# Tuning a nanobody against a ferredoxin subunit

The target is a non-heme iron oxygenase ferredoxin subunit.

Target sequence: MEGVMEYKRVARVTDLPPGQRLAVWISGVKVMLVNVDGNIFAVDEQCTHMRCSLLTGALRGTIISCPCHLAEFDLRDGKVLKGPATVALPTYKVKIEGDEILVEEKPPEIV

Starting nanobody, numbered sequentially: QVQLVESGGGSVQAGGSLRLSCAASGSISRIDDFGWYRQAPGKQRELVAAIDYPGGTNYADFVKGRFTISRDNAKNTVYLQMNSLKPEDTAVYYCKAELYDLGPGPTYGEYWGQGTQVTVSS

Backbone model:
Amino acid sequence: MEGVMEYKRVARVTDLPPGQRLAVWISGVKVMLVNVDGNIFAVDEQCTHMRCSLLTGALRGTIISCPCHLAEFDLRDGKVLKGPATVALPTYKVKIEGDEILVEEKPPEIV
Amino acid sequence: QVQLVESGGGSVQAGGSLRLSCAASGSISRIDDFGWYRQAPGKQRELVAAIDYPGGTNYADFVKGRFTISRDNAKNTVYLQMNSLKPEDTAVYYCKAELYDLGPGPTYGEYWGQGTQVTVSS
């Protein structure tokens, strides 16, 4: 039941050449798109340690380093590979349809 | 250096409309996130609306369809159309631009305007 997913068109593939990153808004969350050799990943834009932006962090393969304290995450599943972060980076499923990048849209939280 | 200049603020009666503009100037390759924030006296600065480079938008809950953000990438300008204004919308409105240089050492830039006053009288 909770697994119903909506996908949102968020960008064009041509907006995101290999090796580049782009921040987009999805349901109130700022999501970072990363193109690694033609594979597009979607993760929360902010490091789980201190909420620093990952947009300028070093990228090696599918591993992103936070520029503030050098925590490392695997873009494929958000797993912490190196502290000080201890919480995985939220990830989002991605579909490519022609030139369109679609990303899963999580339901809004009711607060 | 990058500068943001807001315009379009002023005083209006409740139910009225205002259109804010913010033009970015300087050495700019691409503005990623562009947006509007506001700060009322004694309150923290809060997001009003943001628009990403592909045109995706994010609105604060209190906007409730009354405001519309748009951008003109050729002019490096963001707009906020504010309709059905309420006295609660009285605040200083700030423009924010986020951009990064994708050169040989990518760096992140966050820039703010000086703010424009919006006053809505009952």

Every structure here is predicted, and each binding outcome is computed from the modelled interface rather than measured.

## The CDR loops and the target's strands

The first candidate puts arginine in place of Pro54 and glutamine in place of Tyr100. In the starting nanobody, our initial reference, Pro54 rests on target Ala11 and Leu22, while Tyr100 meets target Leu55 and hydrogen-bonds to the backbone of target Arg21. Predicted binding is far weaker. No reliable pose emerges, perhaps because polar side chains suit these nonpolar contacts poorly.

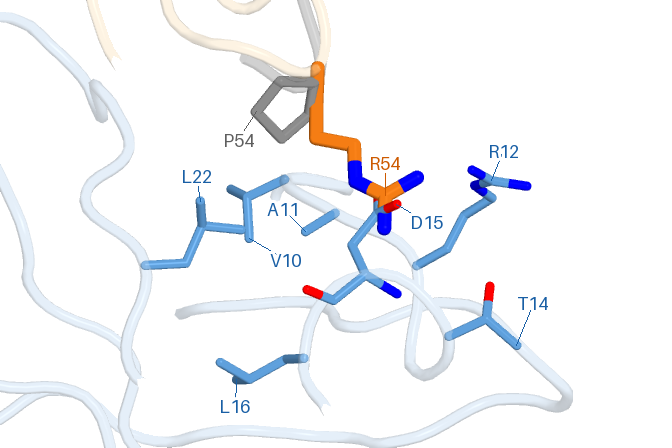
Arginine (orange) in place of Pro54 (gray), overlaid on the reference pose, with target residues including Ala11 and Leu22 in blue. These views use one predicted model apiece and draw its polar contacts as dashes; only those that persist from model to model count as bonds in the text.

Next come isoleucine in place of Thr57, which grazes target Trp25, and phenylalanine in place of Tyr100. The pair is predicted to diminish binding. The pose is uncertain; losing the tyrosine hydroxyl, a hydrogen-bonding group, may contribute.

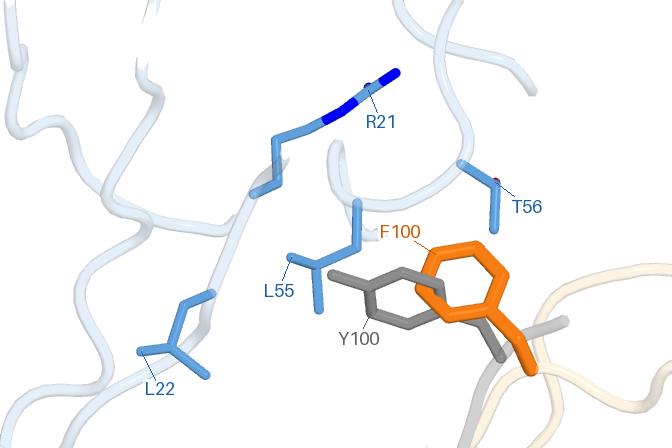
Phenylalanine in place of Tyr100, near target Arg21 and Leu55.

Lysine goes in place of both Arg30, which brushes target Asp15 and Leu22, and Ala50, which lies against target Trp25. Predicted binding falls sharply. There is no dependable pose, but a long, charged lysine may fit badly where alanine meets the ring.

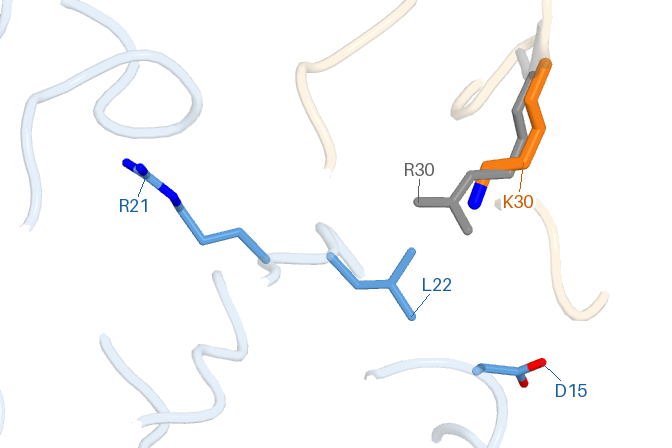
Lysine in place of Arg30, overlaid on the reference pose near target Asp15 and Leu22.

Serine in place of Arg30 accompanies glycine in place of Pro54, changing two neighbours of target Leu22. This candidate is predicted to bind much more weakly. Its placement is unresolved, though smaller residues plausibly leave that surface uncovered.

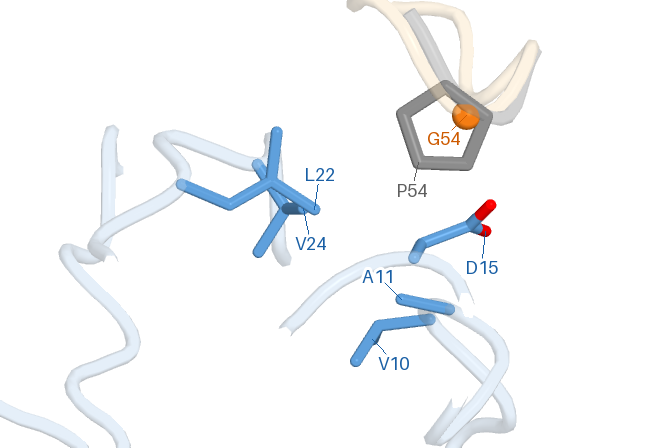
Glycine in place of Pro54, overlaid on the reference pose near target Ala11 and Leu22.

Another candidate carries phenylalanine in place of Ala50, beside target Trp25, and lysine in place of Glu98, which forms a salt bridge with target Lys30. The mutations are predicted to diminish binding greatly. Without a trustworthy pose, crowding at the tryptophan and repulsion between lysines both remain possible causes.

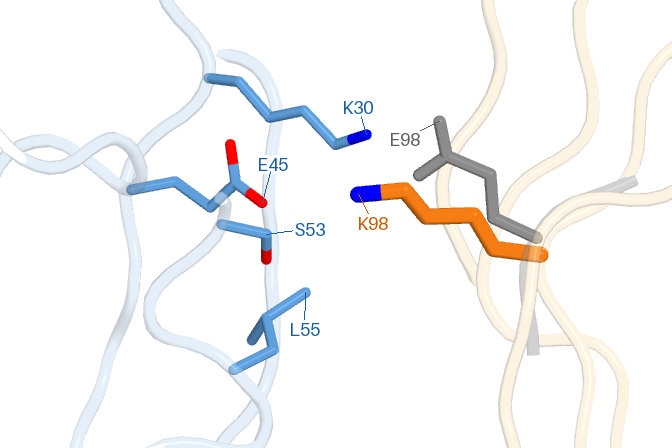
Lysine in place of Glu98, overlaid on the reference pose near target Lys30.

Phenylalanine in place of Pro54, over target Ala11 and Leu22, is paired with glycine in place of Pro104, which has no lasting target contact. Predicted binding is stronger, and this becomes the reference. Phe54 keeps proline's partners and adds target Val10, Asp15 and Val24, while Gly104 remains unengaged. Binder Arg30 gains a salt bridge to target Asp15, and binder Asp33 loses one to target Lys30. The ring's broader coverage of a mostly hydrophobic patch probably helps, although neither mutation is tested alone.

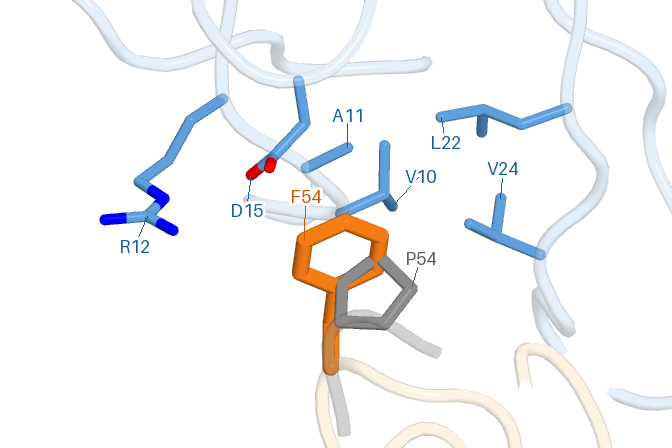
Phenylalanine in place of Pro54, among target Val10, Ala11, Asp15, Leu22 and Val24.

## Around target Asp15 and Arg21

Arginine now goes in place of Tyr100, which lies against target Leu22, Ala23 and Leu55, and alanine in place of Asp101, which has no regular partner. The result is weaker predicted binding. Arg100 sits near target Arg21, suggesting that charge repulsion replaces useful aromatic packing.

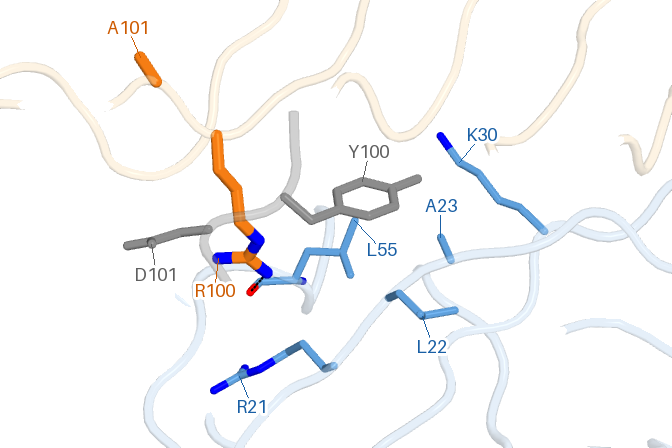
Arginine in place of Tyr100 and alanine in place of Asp101, with target Arg21 and Leu55.

The next candidate has tyrosine in place of Phe54, on the patch around target Ala11, and histidine in place of Leu102, which skims target Gln20 and Arg21. It is predicted to boost binding, and both mutations carry forward. Tyr54 retains most of the ring's packing and hydrogen-bonds to target Asp15. His102 meets target Gln20 and Leu22 and pairs its backbone with that of target Arg21. Either new hydrogen bond could help. Meanwhile, binder Asp33 regains its salt bridge and Arg30 loses its own.

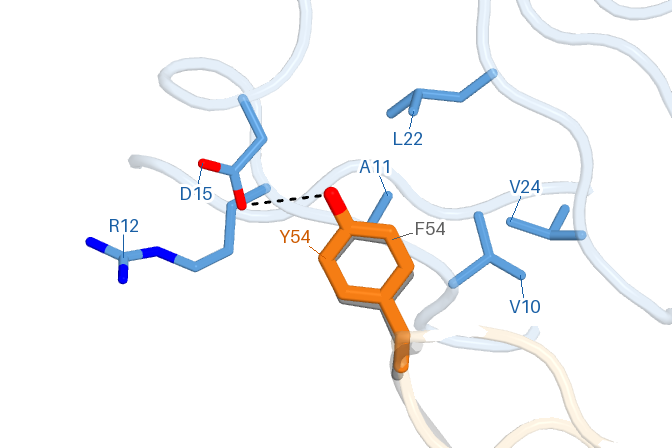
Tyrosine in place of Phe54, near target Val10, Ala11 and Asp15.

## Around target Trp25 and Lys30

Serine in place of Gly56, at the edge of target Trp25, comes with glycine in place of Glu98, the partner of target Lys30. Predicted binding is much weaker. The model settles on no clear pose, but glycine cannot supply the salt bridge, a likely cost.

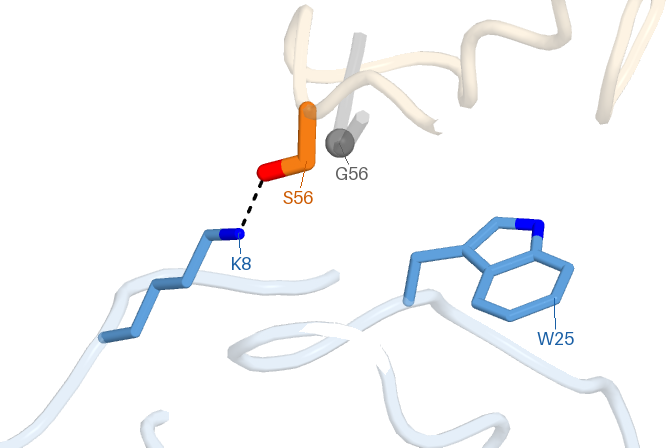
Serine in place of Gly56, near target Lys8 and Trp25.

Methionine in place of Asp52 is combined with isoleucine in place of the peripheral Thr57. Asp52 nestles against target Val24 and Trp25 and hydrogen-bonds to the latter's backbone. Together they are predicted to diminish binding severely. The geometry is uncertain, though methionine is probably a poor substitute for a short hydrogen-bond acceptor.

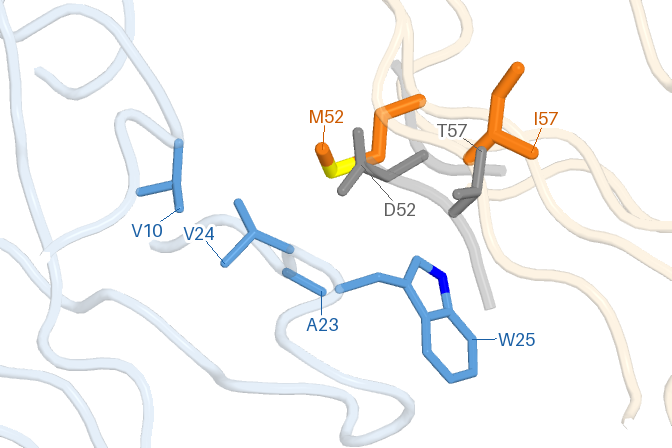
Methionine in place of Asp52 and isoleucine in place of Thr57, with target Val24 and Trp25.

Arginine then goes in place of Asp52, with asparagine in place of His102, which contacts target Gln20, Arg21 and Leu22. Predicted binding drops steeply, with no convincing pose. Both replacements of Asp52 remove its carboxylate and add bulk, hinting that its close fit to the target backbone matters.

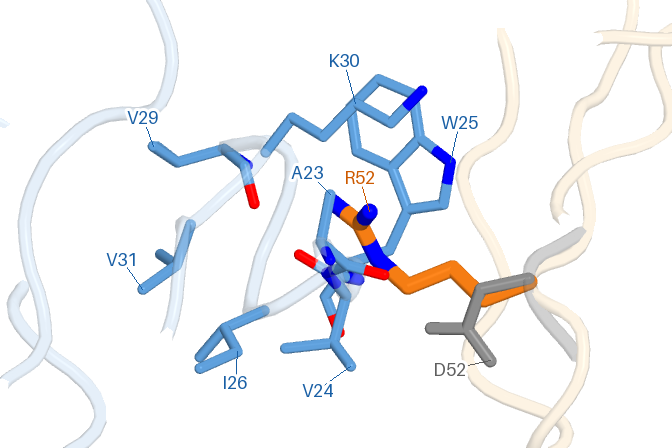
Arginine in place of Asp52, overlaid on the reference pose near target Val24, Trp25 and Lys30.

Tyrosine in place of Glu98 and serine in place of His102 alter the partners of target Lys30 and Gln20, respectively. Far weaker binding is predicted. The nanobody shifts: Tyr98 leans on target Leu55, which binder Tyr100 leaves, and Ser102 disengages. The new packing apparently cannot offset the lost salt bridge and other contacts.

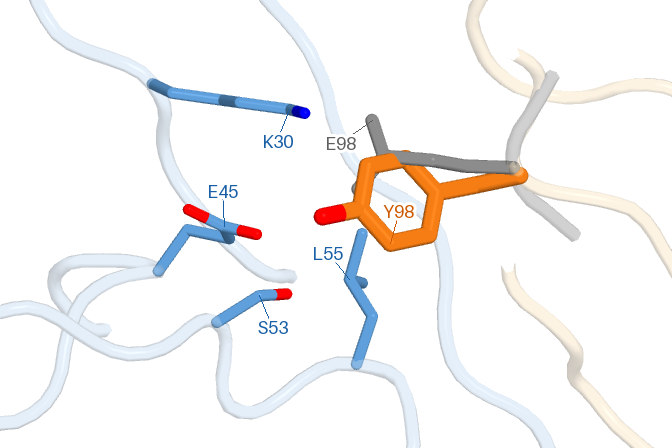
Tyrosine in place of Glu98, near target Lys30 and Leu55, with the reference overlaid on the new pose.

Asparagine goes in place of Asp33, which pairs with target Lys30, and histidine in place of Tyr100, which touches target Leu22, Leu55 and the Ala23 backbone. This is predicted to diminish binding greatly. Both new residues hydrogen-bond to that backbone, but His100 misses target Leu55, Asn33 lacks the salt bridge, and binder His102 loses its backbone pairing. Reduced packing may matter more than charge, since an earlier improvement also gives up this bridge.

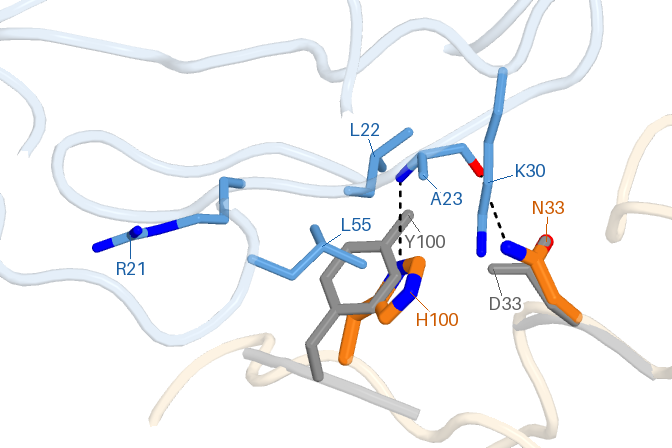
Histidine in place of Tyr100 and asparagine in place of Asp33, near target Ala23, Lys30 and Leu55, with the reference overlaid on the new pose.

## CDR2 and the rim of the interface

Tyrosine in place of Thr57, which grazes target Trp25, joins valine in place of His102, which lies along target Gln20 to Leu22. The pair is predicted to boost binding and makes the new reference. Tyr57 only brushes target Trp25 and Gly28, and Val102 only skims target Asp15 and Gln20. Binder Arg30 recovers its salt bridge, Asp33 trades its own for a hydrogen bond to target Trp25, and Tyr54 exchanges packing on target Asp15 and Leu22 for Val24. The mutated residues' own contacts do not explain the gain.

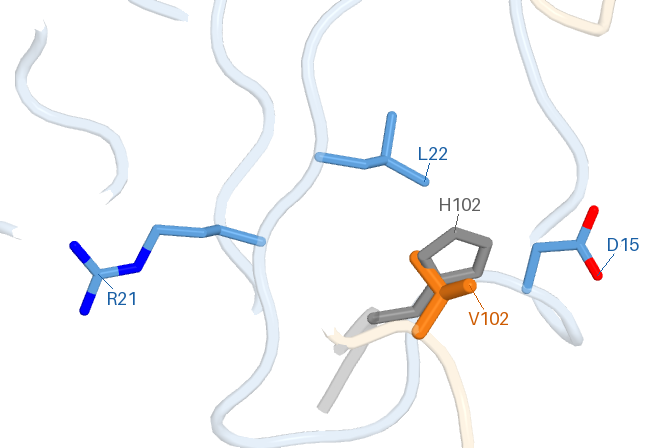
Valine in place of His102, near target Asp15, Arg21 and Leu22, with the reference overlaid on the new pose.

Valine in place of Ala50 and serine in place of Gly56 enlarge two neighbours of target Trp25. Predicted binding is far weaker. No reliable pose is found; space may be tight, or the loop may need glycine's flexibility.

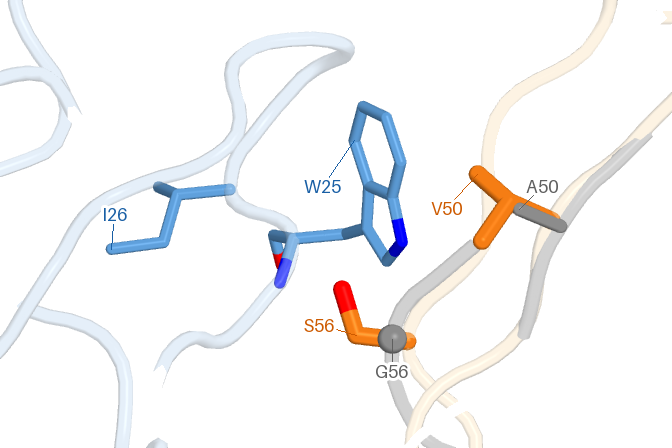
Serine in place of Gly56 and valine in place of Ala50, overlaid on the reference pose near target Trp25.

Lysine in place of Ile51 and methionine in place of Tyr57 change residues that touch target Trp25 only lightly. The combination is predicted to diminish binding. Lys51 makes no consistent contact, Met57 still grazes the tryptophan, and binder Asp33 regains its salt bridge. These contacts offer no clear explanation.

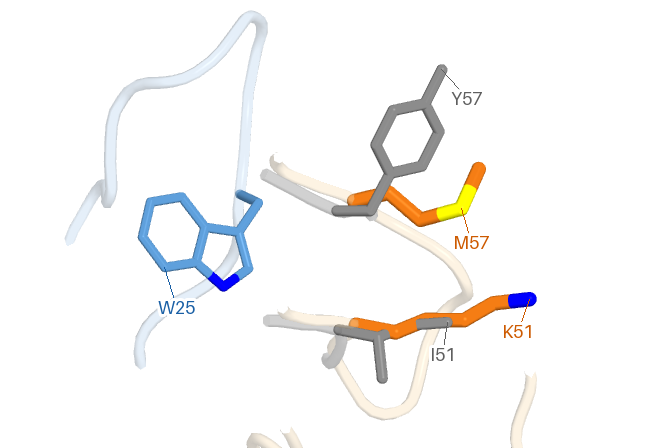
Methionine in place of Tyr57 and lysine in place of Ile51, beside target Trp25.

## The whole interface

The best design carries Tyr54, Tyr57, Val102 and Gly104, and its predicted binding is far stronger than the starting nanobody's, with a confidently modelled interface.

Final sequence: QVQLVESGGGSVQAGGSLRLSCAASGSISRIDDFGWYRQAPGKQRELVAAIDYYGGYNYADFVKGRFTISRDNAKNTVYLQMNSLKPEDTAVYYCKAELYDVGGGPTYGEYWGQGTQVTVSS

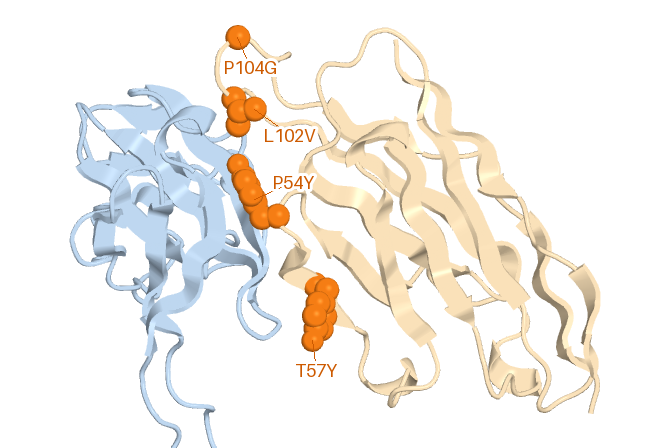
The final complex, with the target pale blue, the nanobody pale orange and the mutated side chains as orange spheres.

The predictions favor an aromatic ring at binder position 54 over target Val10, Ala11 and Val24, with tyrosine also hydrogen-bonding to target Asp15, the salt-bridge partner of binder Arg30. Around target Trp25, they favor small residues at binder positions 50 and 56 and aspartate at 52, supported by Asp33 and Asn58. In CDR3, they favor Glu98 opposite target Lys30 and Tyr100 across target Leu22, Ala23 and Leu55, while the unchanged binder Tyr108 covers target Leu55 and Thr56. Binder positions 57, 102 and 104 make little or no final contact, so their preferences are less clear.

Because the mutations come in pairs, each rule is an inference. On the binder, the predictions argue against bulk at 50 or 52, arginine or glycine at 54, removing the negative charge at 98, and replacing Tyr100, including with a positive charge beside target Arg21.